Nanobody variants directed at an inhibitor I9 domain-containing protein

The target was an inhibitor I9 domain-containing protein from the fungal suborder Tricholomatineae; the sequence used may represent a single domain of it.

Target sequence: MSQSRSIIVFKESASMEDVRHLMDEVKQNGGHITNVYDSLFKGFAAVMSDTQLHTLQSAAKFRSSVIDYIESDGIVTTFA

Starting nanobody (VHH, 116 residues): EVQLVESGGGLVQAGGSLGLSCSASGLLVRNYFTGWYRQAPGKQREFVARISPGGYLGYADTVKGRFTISRDNAKNTVYLQMNSLKPEDTAVYYCSSLNSNGNQYWGQGTLVTVSS

Modelled complex:
Amino acid sequence: MSQSRSIIVFKESASMEDVRHLMDEVKQNGGHITNVYDSLFKGFAAVMSDTQLHTLQSAAKFRSSVIDYIESDGIVTTFA
Amino acid sequence: EVQLVESGGGLVQAGGSLGLSCSASGLLVRNYFTGWYRQAPGKQREFVARISPGGYLGYADTVKGRFTISRDNAKNTVYLQMNSLKPEDTAVYYCSSLNSNGNQYWGQGTLVTVSS
């Protein structure tokens, strides 16, 4: 199922430029950015394919990744 | 209407501990990113800690190992346990929450003073 929205939370060391670059990559791969966050945390929310989500989840496991973690499912569908 | 009410601030000696509470109404803390910022006099507000809806925790480097954020969904309350306090931790501590649509809410703040 590829309809849920995921929230990509960046490490505190990441810049908003890092956030923008990943959003561009998500869009280039057919994803849709629904929100951008730059207060309590840096990140974005996007609707993306299961394949792309899995790719980002795998990339997030590397220590050098700018991604801290990915939160998926939950209250997003209540607001959509 | 959303309200966040902080409590637990006060005067504490360096090395001591203090627990802060953020009681929420008008939202369920389980469904929000909720966290703490602090602002010392003459300084910019800085991130302290957050807890995600899924329970992921984040901390500023300056507080890692000393502060613990937690959540009690039944009481609709988020806590910040502050241990090994230093004078540099003196600030007004603000609770904040953020929903997936980008709406952000703030409490009134609670003053923590750490004396040497």
């Amino acid at each position: 199922m590829s309809q849920s929205r995921s929230i990509i939370v960046f490490k505190e060391s990441a810049s908003m430029e890092d956030v923008r670059h990943l959003m561009d990559e998500v869009k280039q791969n057919g994803g849709h950015i629904t929100n951008v966050y730059d207060s309590l945390f840096k990140g974005f929310a996007a609707v993306m394919s299961d394949t792309q989500l899995h790719t980002l989840q795998s990339a997030a496991k590397f220590r050098s990744s700018v991604i801290d973690y990915i939160e998926s499912d939950g209250i997003v569908t209540t607001f959509a | 209407e959303v309200q966040l009410v902080e409590s637990g601030g006060g005067l504490v000696q360096a090395g001591g501990s203090l627990g802060l509470s953020c009681s929420a109404s008008g939202l369920l803390v389980r469904n929000y990113f909720t966290g703490w910022y602090r602002q010392a006099p003459g300084k910019q507000r800085e991130f302290v800690a957050r807890i995600s809806p899924g329970g992921y925790l984040g901390y500023a480097d300056t507080v890692k190992g000393r502060f613990t954020i937690s959540r009690d969904n039944a009481k609709n309350t988020v806590y910040l346990q502050m241990n090994s306090l230093k004078p540099e931790d003196t600030a007004v501590y603000y609770c904040s929450s953020l929903n997936s649509n980008g709406n952000q809410y703030w409490g009134q703040g609670t003053l923590v003073t750490v004396s040497s």

The site comprised the target's strand residues Arg5, Ile7, Val9, Asn35, Tyr37, Asp68, Tyr69, Glu71 and Asp73, and its loop residues Glu12, Ser39, Leu40 and Phe41. Both chains are numbered sequentially, without an antibody numbering scheme. No nanobody described here was made or assayed, and all structures and binding effects are computed.

Every substitution was in the binder. Each variant was built from and compared with the reference, meaning the best design up to that point, initially the starting nanobody.

(1) Y56N+S100E ranked lower than the starting design. In the reference, Tyr56 of CDR2 lay against target Tyr69, while Ser100 of CDR3 hydrogen-bonded to target Arg5 and, through its backbone, to target Arg5, Asn35 and Tyr37. The variant could not be placed reliably on the target, so neither the lost aromatic ring nor the added charge could be singled out.

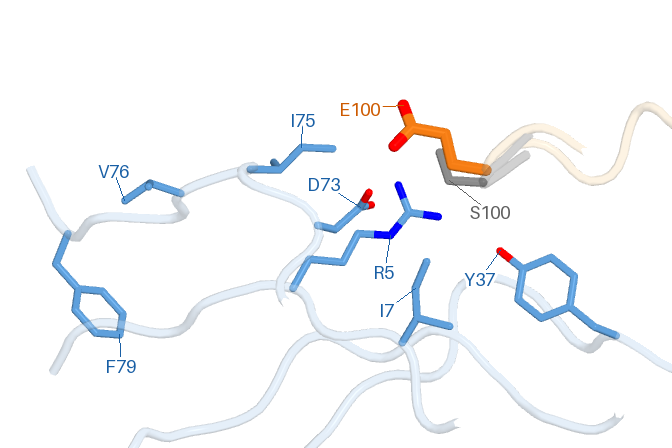
S100E is shown with target residues including Arg5, Ile7, Tyr37 and Asp73, with the old side chain in gray, the new one in orange and the target's residues in blue. These views use one predicted model apiece and draw its polar contacts as dashes; the text follows the consensus of the predictions, so the two can differ.

(2) S96G, at the base of CDR3, was favored by the calculation and became the reference. Serine and glycine alike only grazed target Leu40. However, binder Trp106 now packed against that leucine and binder Phe33 reached target Tyr69, although binder Asn101 lost its backbone hydrogen bond to target Asn35. Removing the hydroxyl-bearing side chain may have let neighboring groups settle around the nonpolar Leu40.

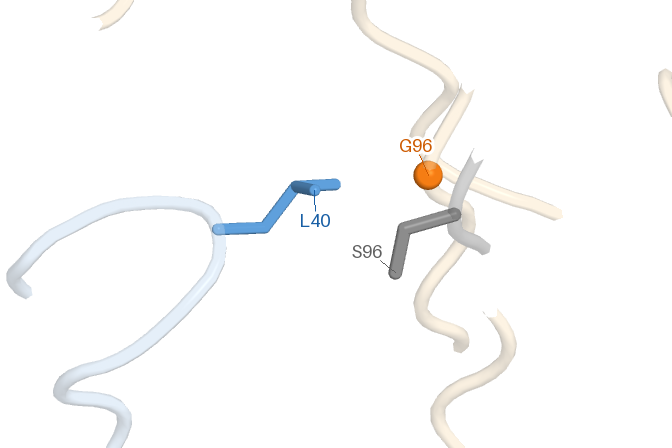
S96G is shown beside target Leu40.

(3) G96S+N101G+N103D, all in CDR3, ranked lower. Gly101 restored the backbone bond to target Asn35, binder Arg50 gained contact with target Leu40, and position 103 had no persistent partner as either residue. With Ser96 back, the contacts of binder Phe33 with target Tyr69 and binder Trp106 with target Leu40 disappeared. This fitted variant 2, although the accompanying substitutions may also have contributed.

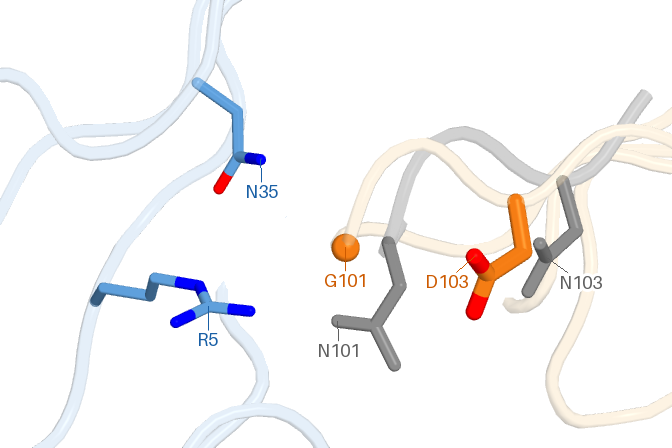
N101G and N103D are shown with target Arg5 and Asn35.

(4) F33W+S100V+Q104L was predicted to be advantageous and was carried forward. In CDR1, Trp33 kept the phenylalanine's packing on target Ile7 and Phe41, exchanged Val9 for Glu71, and hydrogen-bonded to Tyr69. In CDR3, Val100 packed against target Arg5 and Ile7 and retained the backbone bond to target Tyr37, giving up the serine's bonds to Arg5 and Asp73. Leu104 replaced the glutamine's hydrogen bond to target Ser39 with packing on Leu40, while binder Leu98 lost contact with target Tyr37. Better coverage of nonpolar surface was a plausible explanation, but this variant could not apportion the gain.

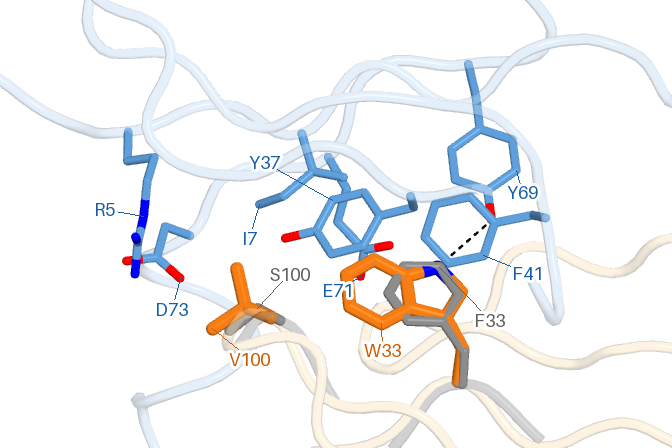
F33W and S100V are shown with target Arg5, Ile7, Tyr37, Phe41, Tyr69, Glu71 and Asp73.

(5) The calculation disfavored G102L. Gly102 of CDR3 had scarcely reached target Tyr37, whereas the leucine packed against it, so the contacts did not account for the result. The loop may have depended on backbone conformations that glycine adopts more easily than other residues.

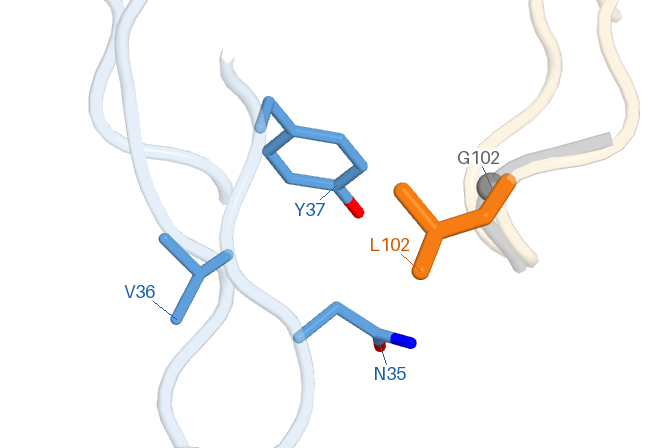
G102L is shown with target Asn35, Val36 and Tyr37.

(6) V100M ranked below the reference. The methionine kept the packing on target Ile7 and the backbone bond to target Tyr37. It exchanged contact with Arg5 for Asp73 and added a backbone bond to Asn35. A compact, branched side chain may have suited this part of the target's sheet better than a long, flexible one.

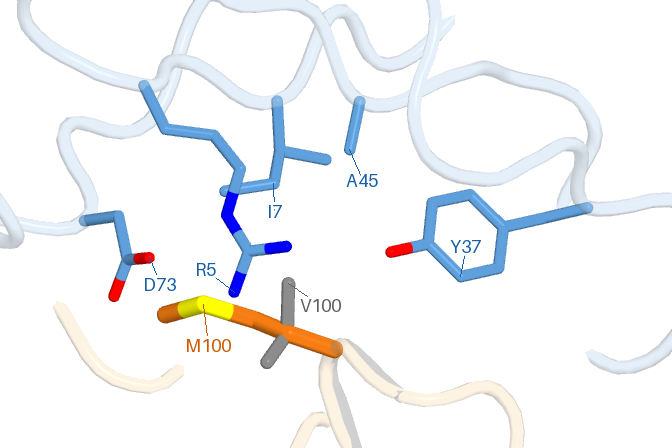
V100M is shown with target Arg5, Ile7, Tyr37, Ala45 and Asp73.

(7) P53I+G54L, in CDR2, was predicted to be strongly damaging. Pro53 had rested on target Glu71, which the isoleucine hardly met. Leu54 preserved the glycine's backbone bond to Glu71 and added packing on target Glu71 and Ser72. Elsewhere, binder Trp33 lost its hydrogen bond to target Tyr69, and binder Val100 its packing on target Ile7. Bulkier residues in this turn may have shifted the binder enough to disturb other loops.

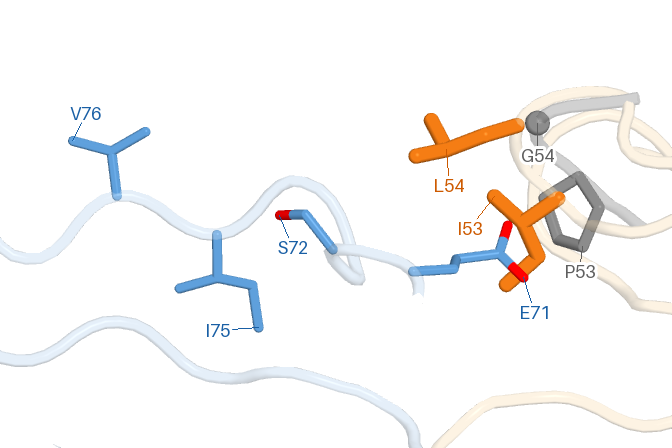
P53I and G54L are shown with target Glu71, Ser72, Ile75 and Val76.

(8) W33F, a reversion in CDR1, ranked lower. The phenylalanine still packed on target Ile7, Phe41 and Glu71 and regained Val9, and binder Leu98 again touched target Tyr37. The hydrogen bond to target Tyr69 was lost. This substitution isolated a benefit of tryptophan, probably because the indole offers both a broad nonpolar face and an NH donor that phenylalanine lacks.

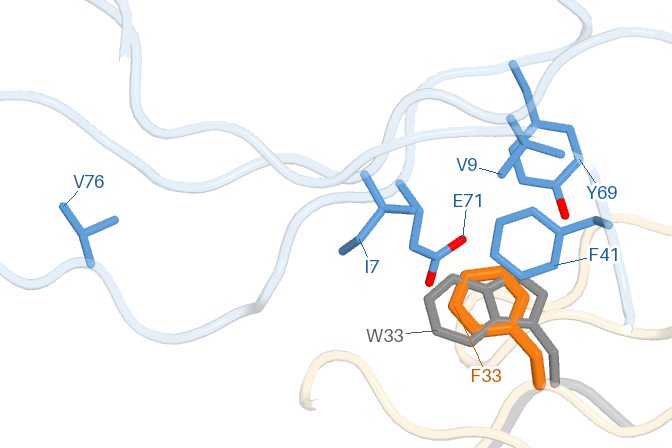
W33F is shown with target Ile7, Val9, Phe41, Tyr69 and Glu71.

(9) S52R+L98H ranked far lower, and no dependable complex was obtained. In the reference, Ser52 of CDR2 touched target Tyr69 and hydrogen-bonded to Glu71, while Leu98 of CDR3 packed on target Leu40 and Phe41. Arginine may have been too long for the serine's place despite the nearby acid, or histidine too polar for the hydrophobic pair; the two effects could not be separated.

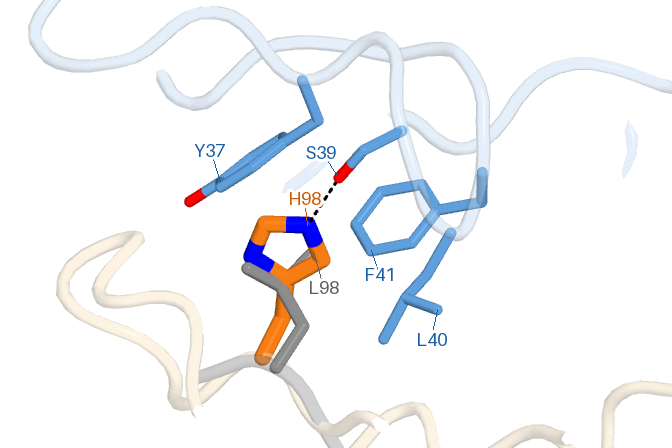
L98H is shown with target Tyr37, Ser39, Leu40 and Phe41.

(10) R50I+N101P ranked higher and became the reference. Arg50 of CDR2 had formed a salt bridge with target Glu12, bonded to the backbone of Leu40 and packed on Phe41, whereas Ile50 only brushed Leu40 and Phe41. In CDR3, Pro101 made a backbone hydrogen bond to target Asn35, which the asparagine had barely approached. Binder Tyr56 gained a hydrogen bond to target Asp68, and binder Pro53 drew back from target Glu71. The salt bridge was thus dispensable in this combination. Removing a charge beside nonpolar residues and stiffening CDR3 were both possible sources of the gain.

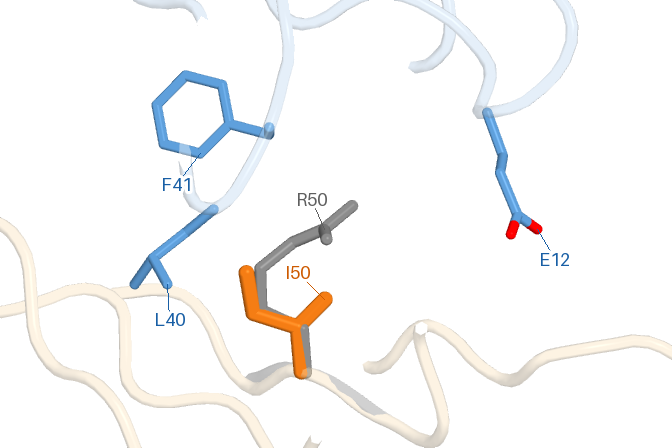
R50I is shown with target Glu12, Leu40 and Phe41.

(11) L98V was predicted to be tolerated, ranking about level with the reference, which was kept. The valine in CDR3 packed on target Leu40 and Phe41 just as the leucine had, and binder Leu104 gained contact with target Ser39. Either aliphatic side chain appeared sufficient to cover this hydrophobic pair.

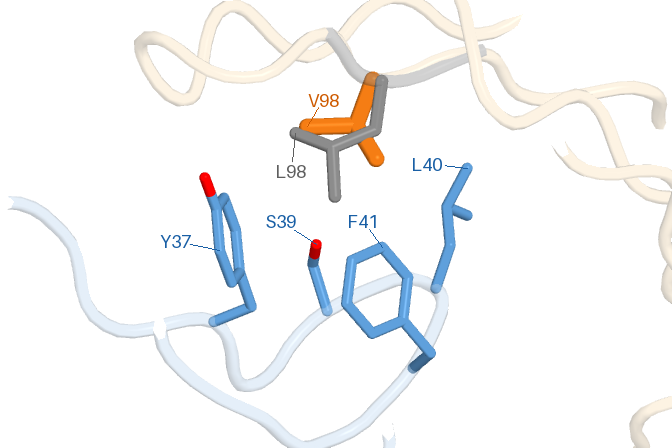
L98V is shown with target Tyr37, Ser39, Leu40 and Phe41.

(12) P53I+P101V was disfavored by the calculation. Position 53 in CDR2 remained at the fringe of target Glu71. In CDR3, Val101 lost the proline's backbone bond to target Asn35, and the adjacent Val100 no longer packed on target Ile7 or Asp73. This suggested that Pro101 helped hold the loop against the sheet, although Ile53 may have shared responsibility, having also accompanied the loss of the Ile7 contact in variant 7.

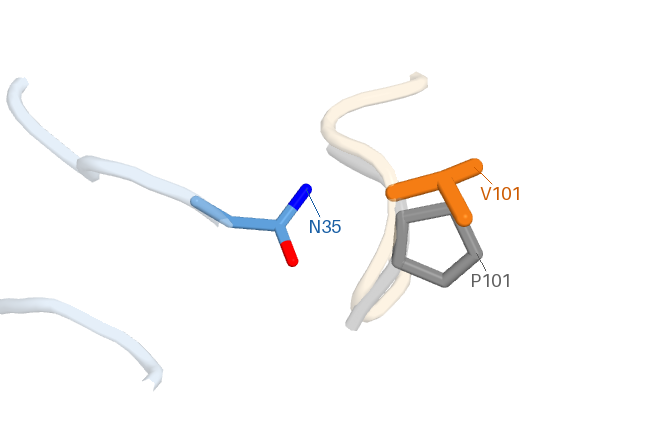
P101V is shown beside target Asn35.

(13) G54E+G55H+G102N ranked far below the reference and yielded no trustworthy binding geometry. In CDR2, Gly54 had made a backbone bond to target Glu71 and Gly55 had grazed the same residue; Gly102 of CDR3 had lain just within reach of target Tyr37. Replacing these glycines may have strained both loops, and Glu54 would have brought a like charge close to Glu71. No individual cause was established.

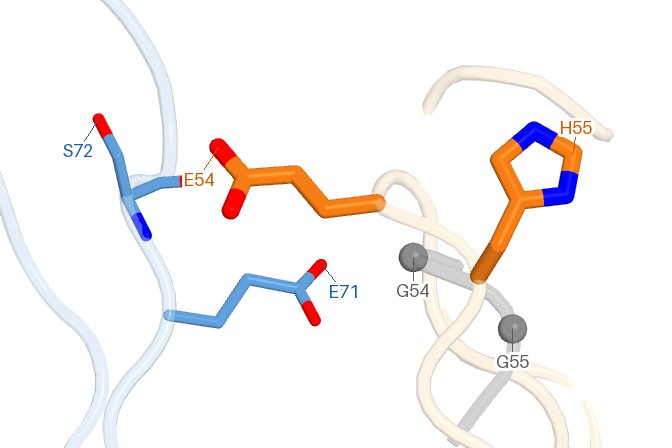
G54E and G55H are shown with target Glu71 and Ser72.

(14) P53A, in CDR2, ranked lower. Both residues made only marginal contact with target Glu71, so the contacts offered no explanation. Since neither alanine nor the isoleucine-containing variants matched proline, its ring may have served to shape the turn that presented binder Ser52 and Gly54 to Glu71.

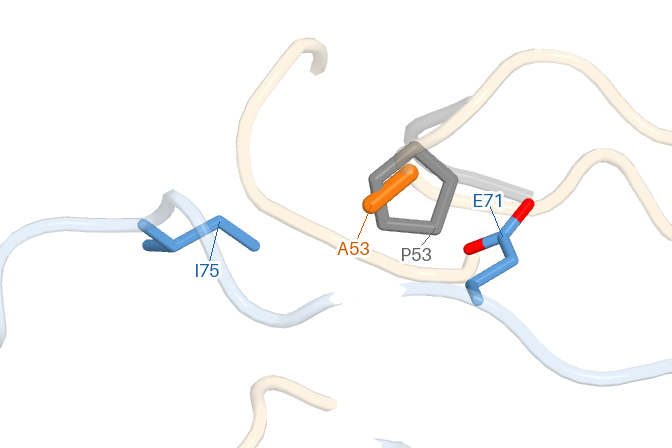
P53A is shown with target Glu71 and Ile75.

(15) I50N was predicted to be damaging. Like the isoleucine, the asparagine in CDR2 lay at the edge of target Leu40 and Phe41, with no clear change in contacts. A polar amide may have been costly to shield from water there, consistent with the earlier gain when arginine was replaced alongside N101P.

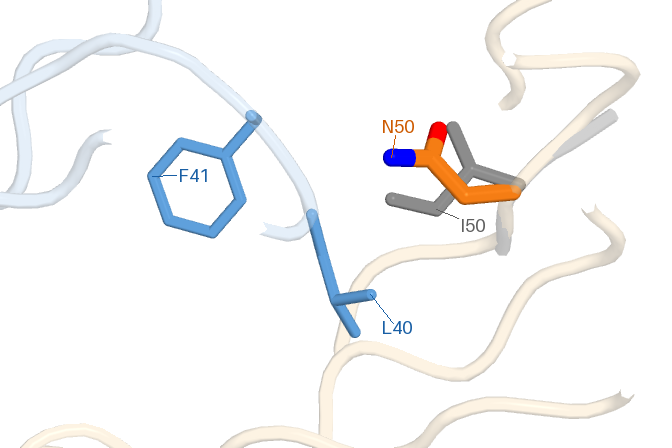
I50N is shown with target Leu40 and Phe41.

(16) The calculation strongly disfavored G35T+Y56F+N99I, for which the binding orientation was uncertain. In the reference, Gly35 of CDR1 sat marginally against target Leu40, and Asn99 of CDR3 against target Tyr37. Tyr56 of CDR2 packed on target Tyr69 and hydrogen-bonded to Asp68. Phenylalanine lacks the hydroxyl presumably used for that bond, and threonine may have crowded Leu40, but neither explanation was tested alone.

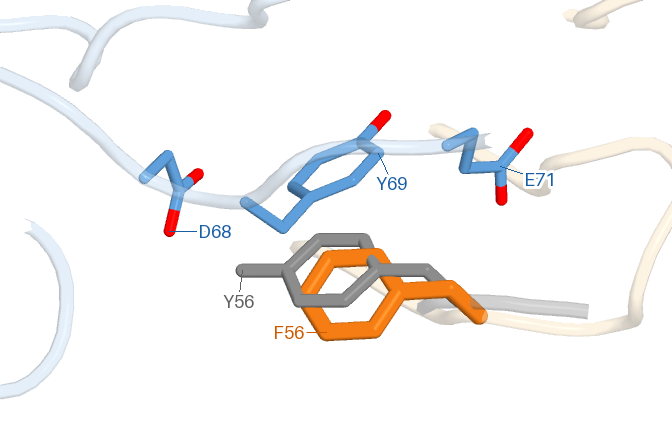
Y56F is shown with target Asp68, Tyr69 and Glu71, with the variant laid onto the reference's pose.

(17) G96A left the ranking essentially unchanged, and glycine was retained. The alanine at the base of CDR3 packed on target Leu40, which the glycine had only skimmed. There was evidently room for a methyl group, suggesting that the drawback of serine had been its hydroxyl.

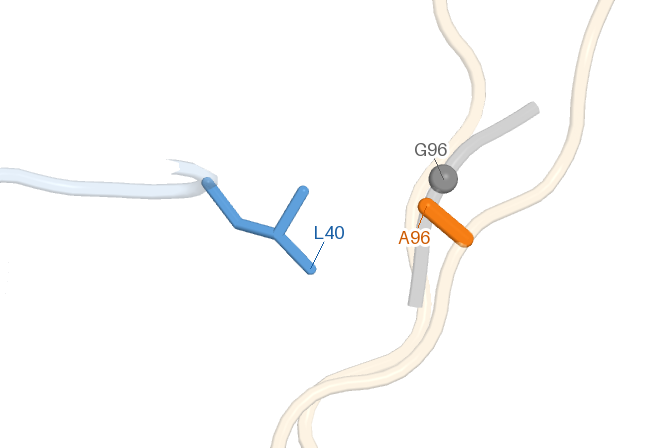
G96A is shown beside target Leu40.

The best design overall was variant 10, which carried F33W+R50I+S96G+S100V+N101P+Q104L relative to the starting nanobody. It ranked far higher than the start, and its interface was predicted with confidence.

Final sequence: EVQLVESGGGLVQAGGSLGLSCSASGLLVRNYWTGWYRQAPGKQREFVAIISPGGYLGYADTVKGRFTISRDNAKNTVYLQMNSLKPEDTAVYYCGSLNVPGNLYWGQGTLVTVSS

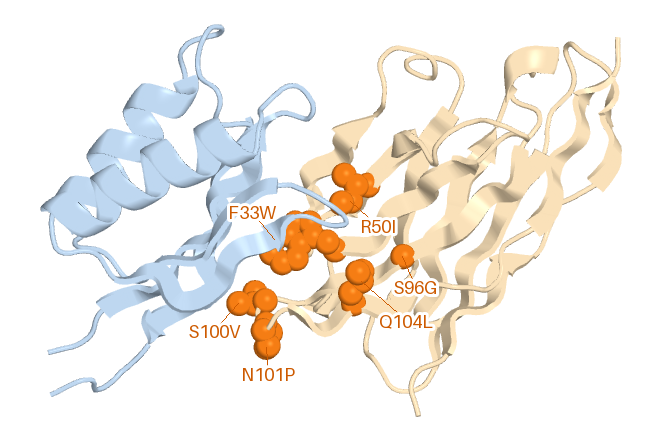
The whole final complex is shown with the target in pale blue, the binder in pale orange and the side chains that differ from the start as orange spheres.

Taken together, the predictions favored nonpolar coverage of target Leu40 and Phe41. Binder Leu98 packed on both, and valine served about equally well. Binder Leu104 and the framework residues Tyr37 and Trp106 also surrounded Leu40, with that tyrosine bonding to its backbone, while framework Phe47 rested on target Glu12. At the margins, glycine or alanine was preferred to serine at binder position 96, and isoleucine to asparagine at position 50.

On the target's sheet, the calculation favored tryptophan at binder position 33, spanning target Ile7 and Phe41 and bonding to Tyr69. It preferred valine to methionine at position 100, against target Ile7 and Asp73, with the backbone of binder Val100 and Pro101 providing hydrogen bonds to target Asn35 and Tyr37. The acidic edge was met by hydrogen bonds from binder Ser52 and the Gly54 backbone to target Glu71, and from binder Tyr56 to target Asp68.

The predictions argued against replacing binder Pro53 or Gly102. Variants that altered Ser52, Gly54 or Tyr56 also ranked lower, though always in combination with other substitutions. Overall, they favored keeping the turns compact and avoiding polar side chains beside target Leu40 and Phe41, and an added contact was not in itself a sign of better predicted binding.